# An antibody interface on the TipAS antibiotic-recognition domain

The surface covered on the target, a TipAS antibiotic-recognition domain-containing protein from Actinomycetota, had two parts. One was the end of a helix running into a glycine-containing loop. The other was a proline-glycine loop flanked by charged helical residues. The binder was an antibody Fv, numbered here sequentially along each chain. All structures and binding effects described were predicted by computation, and none was measured experimentally.

Target sequence: MNLTPEERAEIFGDHDPEQYADEARERWGDTDAYRESQRRAASYTKQDWRRIQEEATEITEGLAALLRAGVPADSAEATALAERHREHISRWFYECSPEFHRCLADTYVSDPRFTATYDQTAPGLARYVHDAIKAVPAAS

Starting Fv: VH: QVQLVQSGAEVKKPGASVKVSCKAFGYTSTDYVIHWVRQAPGQGLEWVGWIDFEKGWTNYAQKFQGRVTMTRDTSISTAYMELSRLRSDDTAVYYCARADLYKPPQIIWGQGTMVTVSS VL: DIQMTQSPSSVSASVGDRVTIACRASESISIALNWYQQRPGKAPQLLIYAASRLPSGVPSRFSGSGSGTDFTLTINSLQPEDFATYYCQQVITSPSTFGGGTKLEIK

At the start, the heavy chain covered the region around target Pro123, the light chain lay along target Ala65, Arg68 and Ala69, and the chains met at target Gly70. Each mutant was built from the running best and compared with it.

## The light-chain loops and the target's Pro123 loop

With light R53L and light I92L in place, the binder was predicted to bind far worse. Light Arg53, in CDR-L2, had formed a salt bridge with target Glu77. Light Ile92, in CDR-L3, had rested against target Ala65 and hydrogen-bonded through its backbone to target Arg68. The mutant could not be placed reliably on the target. Either the lost charge or the altered branching could have been responsible, and neither substitution was kept.

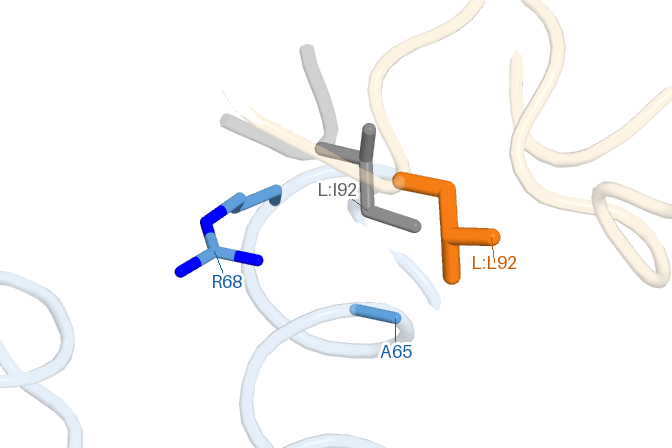
Light I92L beside target Ala65 and Arg68, with the old side chain gray, the new one orange and the target residues blue. Each close-up shows one of several predicted models, with close polar atoms joined by dashes; the text follows the consensus of the predictions, so the two can differ.

Heavy L101Y, placed in the running best, seemed unfavorable to predicted binding and was dropped. This CDR-H3 leucine had lain against target Pro123 and Gly124, whereas the tyrosine version had no dependable binding geometry. A larger, rigid ring may have fitted that loop less well than an aliphatic side chain.

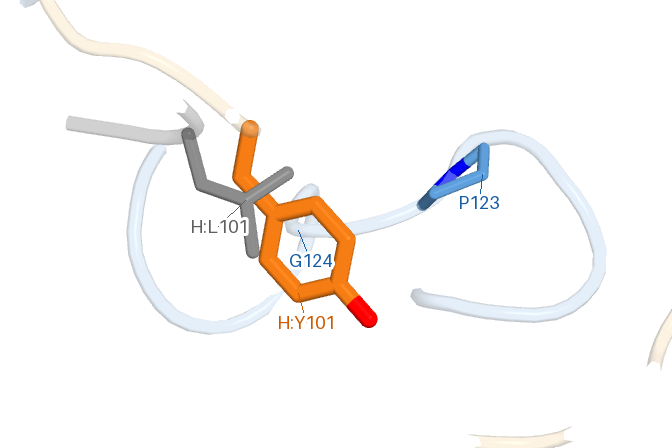
Heavy L101Y with target Pro123 and Gly124.

After heavy W50S and heavy Y102F, the binder was expected to bind far more loosely, and the starting design stayed. Heavy Trp50, in CDR-H2, had covered target Pro123, while heavy Tyr102, in CDR-H3, had touched target Gly124 and Arg127. No convincing complex emerged. Serine removed an aromatic face of the kind that suits proline, and phenylalanine removed a hydroxyl, but the two costs could not be separated.

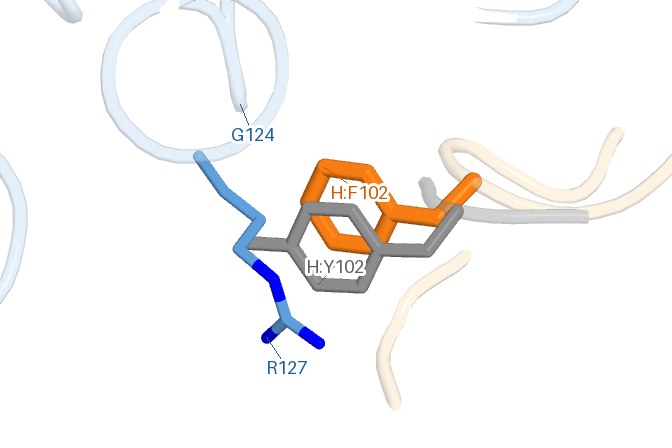
Heavy Y102F with target Gly124 and Arg127.

## Around target Gly70

For heavy P104V with light Y49W, computed binding was sharply down, and the pair was discarded. Heavy Pro104 in CDR-H3 and light Tyr49 in the framework had both met target Gly70, and the mutant's position on the target was uncertain. Glycine lets a partner approach the backbone closely, so there may have been little room for tryptophan. Losing proline may also have loosened CDR-H3.

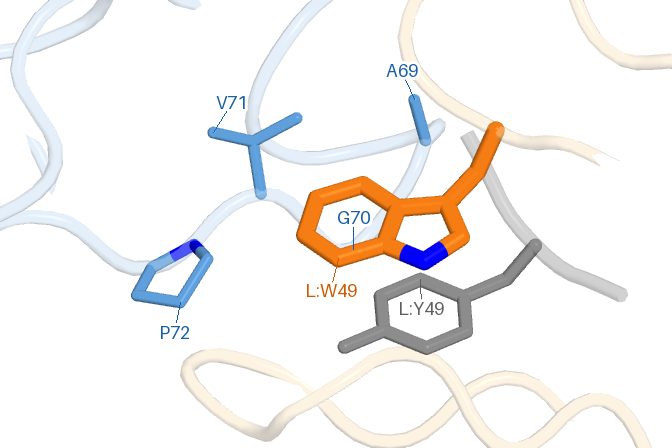
Light Y49W with target Ala69, Gly70, Val71 and Pro72.

With heavy P105Y in place, the binder was predicted to bind better. The CDR-H3 proline had made no lasting contact, but tyrosine reached target Gly70. A flat ring can lie against the backbone that glycine leaves exposed, which plausibly explained the gain. This mutant became the running best.

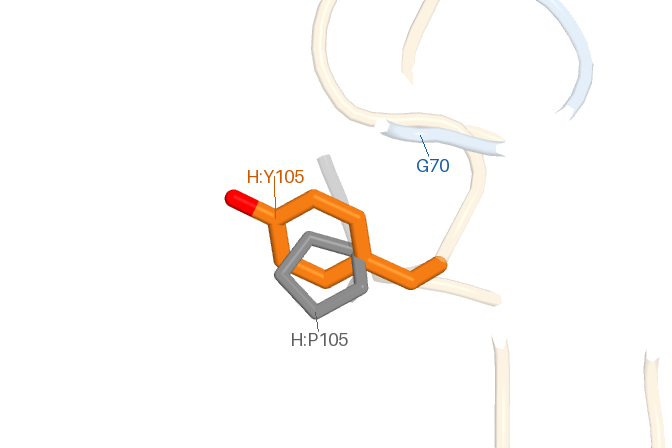
Heavy P105Y with target Gly70.

## CDR-H1 and the light-chain face

Heavy Y32D appeared favorable to modelled binding and joined heavy P105Y in the running best. Neither residue at this CDR-H1 position touched the target consistently, so the effect was probably indirect. Neighboring heavy Asp31 gained a salt bridge with target Arg127, while heavy Tyr102 gained contact with target Leu67 and a hydrogen bond to the backbone of target Gly124. In exchange, heavy Val33 left target Pro123, and heavy Trp57 left target Ala116 and Asp119. The smaller, acidic residue may have helped the loops settle toward the target arginine.

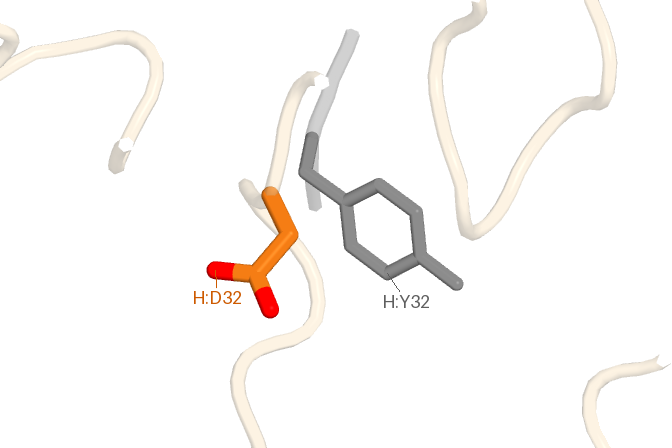
Heavy Y32D, with no target residue close enough to be drawn.

After light I92Y, the binder was expected to bind about as before, so the substitution was not carried forward. Tyrosine kept isoleucine's contact with target Ala65 and its backbone hydrogen bond to target Arg68, a bond that needs no particular side chain. Elsewhere, heavy Trp57, Leu101 and Tyr105 engaged target Asp119, Gly124 and Gly70, respectively, while the new contacts of heavy Asp31 and Tyr102 disappeared. These shifts may have cancelled out.

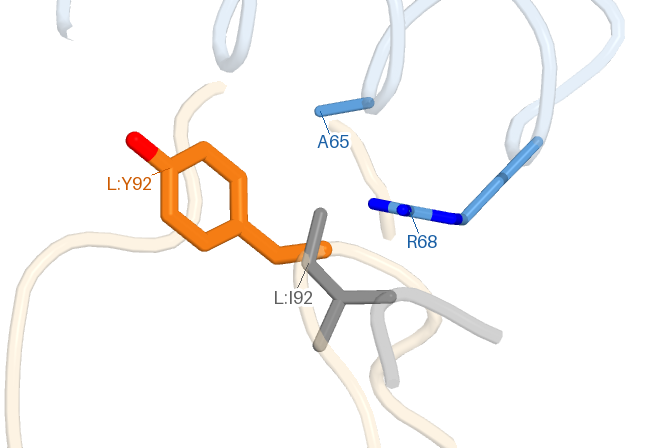
Light I92Y with target Ala65 and Arg68.

For light A50F, predicted binding fell steeply, and alanine was retained. This small CDR-L2 residue had sat against target Ala69, and with phenylalanine there was no well-defined complex. Two touching alanines imply closely spaced backbones, which probably left no space for a phenyl ring.

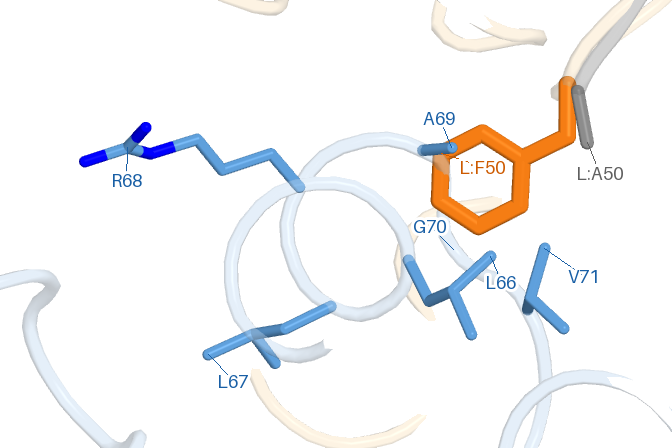
Light A50F, laid onto the earlier design's pose, with target Leu66 through Val71.

With light Y49R in place, the binder was computed to bind far worse, so tyrosine stayed. Its ring had covered target Gly70, whereas the arginine mutant found no reliable placement. A flexible, charged side chain was presumably a poor match for this uncharged loop. The earlier mutant containing light Y49W hinted that ring size mattered too, although it carried a second substitution.

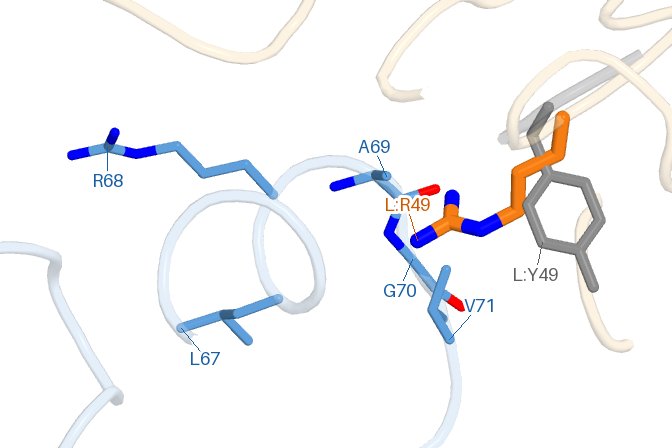
Light Y49R, laid onto the earlier design's pose, with target Leu67 through Val71.

## The heavy-chain loops and CDR-L3

Heavy P104Q with heavy Q106R seemed strongly unfavorable to predicted binding, and both were dropped. Within CDR-H3, Pro104 had touched target Gly70, while Gln106 had no regular partner. The mutant's contacts could not be assigned. Both mutants lacking heavy Pro104 had now fared badly, consistent with a need for its compact, rigid ring, though neither changed it alone.

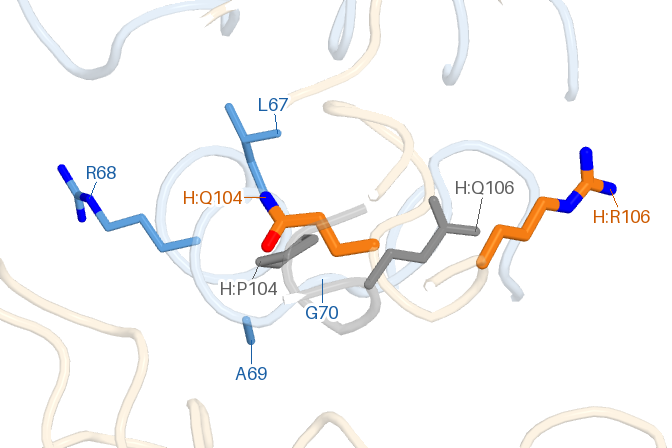
Heavy P104Q and Q106R with target Leu67, Arg68, Ala69 and Gly70.

After heavy E54K, the binder was expected to bind more loosely, and glutamate was kept. Neither side chain at this CDR-H2 position made persistent contact with the target, so the contacts did not explain the cost of reversing the charge.

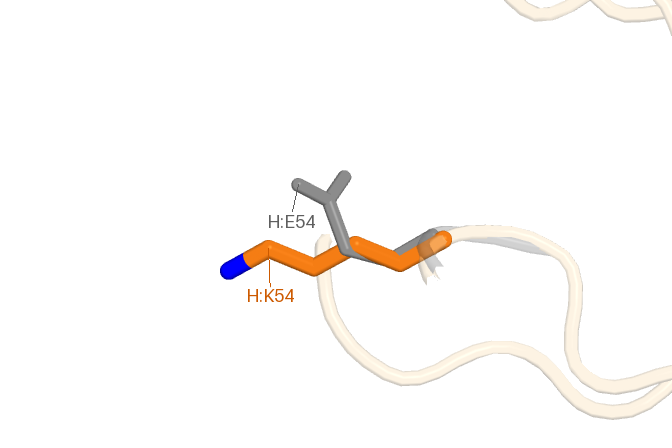
Heavy E54K, with no target residue near enough to be shown.

For heavy L101Q with heavy Y102D, modelled binding was far down, leaving the running best unchanged. Heavy Leu101 had touched target Pro123. Heavy Tyr102 had spanned target Leu67, Gly124 and Arg127 and hydrogen-bonded to the glycine backbone. The polar replacements gave no trustworthy complex. Although aspartate might in principle pair with arginine, the substitutions together probably removed too much nonpolar surface.

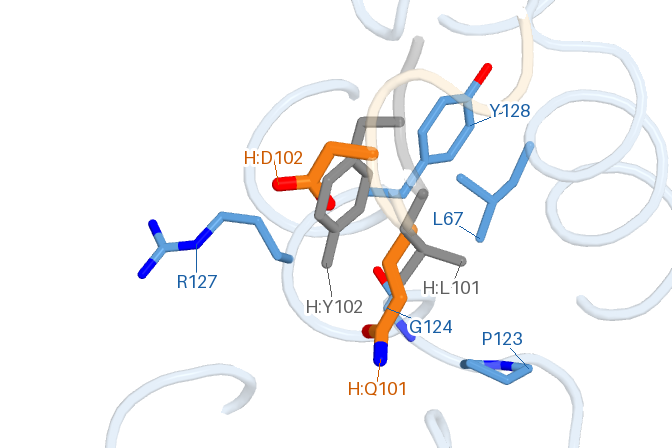
Heavy L101Q and Y102D with target Leu67, Pro123, Gly124, Arg127 and Tyr128.

With heavy Y102K and light I92L in place, the binder was predicted to bind far worse, and the mutant was set aside. Its orientation was too uncertain to show what replaced the tyrosine's contacts, or the isoleucine's with target Ala65 and Arg68. Lysine lacked the ring and may have been repelled by target Arg127. However, light I92L had also been in an earlier poor mutant and could have shared the blame.

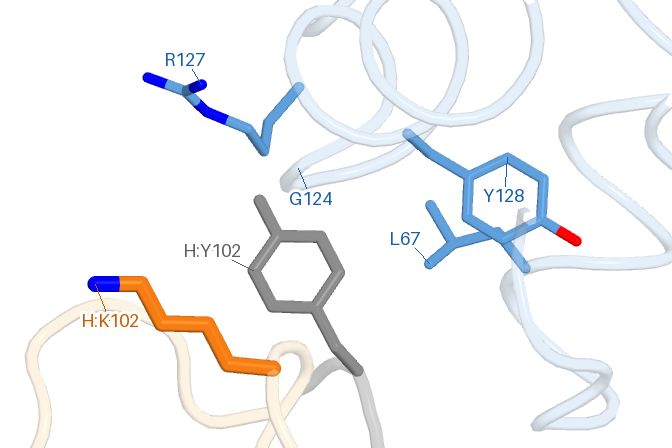
Heavy Y102K with target Leu67, Gly124, Arg127 and Tyr128.

Heavy V33L with light I92Y appeared favorable to computed binding, giving a new running best. In CDR-H1, leucine reached target Pro123, which valine had ceased to touch. Light Tyr92 preserved the contacts with target Ala65 and Arg68. Heavy Trp57, heavy Tyr105 and light Val91 picked up target Asp119, Gly70 and Arg68, respectively, while light Ala32 and Ala50 left target Ala69 and light Arg53 lost its salt bridge. Because light I92Y alone had made little difference to the same design, the longer leucine was the likelier cause, though the two may have cooperated.

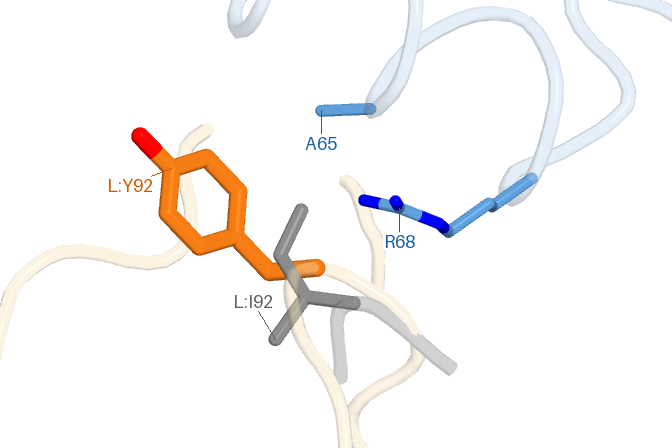
Light I92Y beside target Ala65 and Arg68.

## The whole interface

The best design overall carried heavy Y32D, V33L and P105Y with light I92Y. It was predicted to bind far better than the start, and its interface was modelled with confidence.

Final Fv: VH: QVQLVQSGAEVKKPGASVKVSCKAFGYTSTDDLIHWVRQAPGQGLEWVGWIDFEKGWTNYAQKFQGRVTMTRDTSISTAYMELSRLRSDDTAVYYCARADLYKPYQIIWGQGTMVTVSS VL: DIQMTQSPSSVSASVGDRVTIACRASESISIALNWYQQRPGKAPQLLIYAASRLPSGVPSRFSGSGSGTDFTLTINSLQPEDFATYYCQQVYTSPSTFGGGTKLEIK

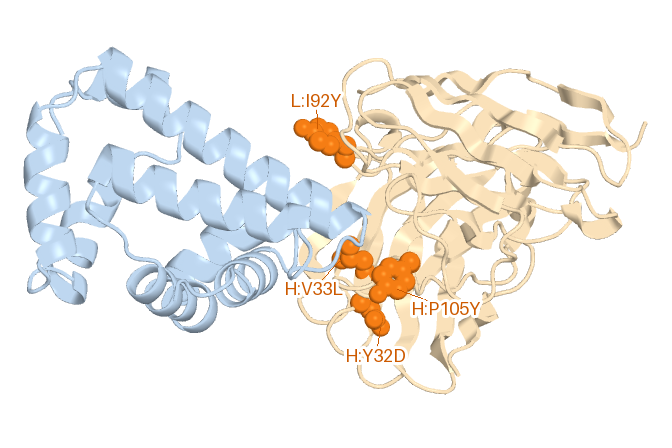
The final complex, with the target pale blue, the binder pale orange and the side chains that differ from the start as orange spheres.

The predictions favored close nonpolar and aromatic cover of both target loops. Target Pro123 was best served by leucines at heavy 33 and 101 and tryptophan at heavy 50. Beside them, heavy Tyr102 supplied a ring against target Leu67, Gly124 and Arg127, along with a hydrogen bond. At target Gly70, the preferred partners were heavy Pro104, heavy Tyr105 and light Tyr49. Light 50 suited a small residue, and light 92 accepted isoleucine or tyrosine against the target helix. Away from direct contact, acidic residues fared better at heavy 32 and 54.

The predictions argued against bulky rings at light 50 and heavy 101, and against positive charge at light 49 and heavy 54. They also cautioned against replacing heavy Trp50, Tyr102 or Pro104, or placing leucine at light 53 or 92, although that evidence came only from paired substitutions.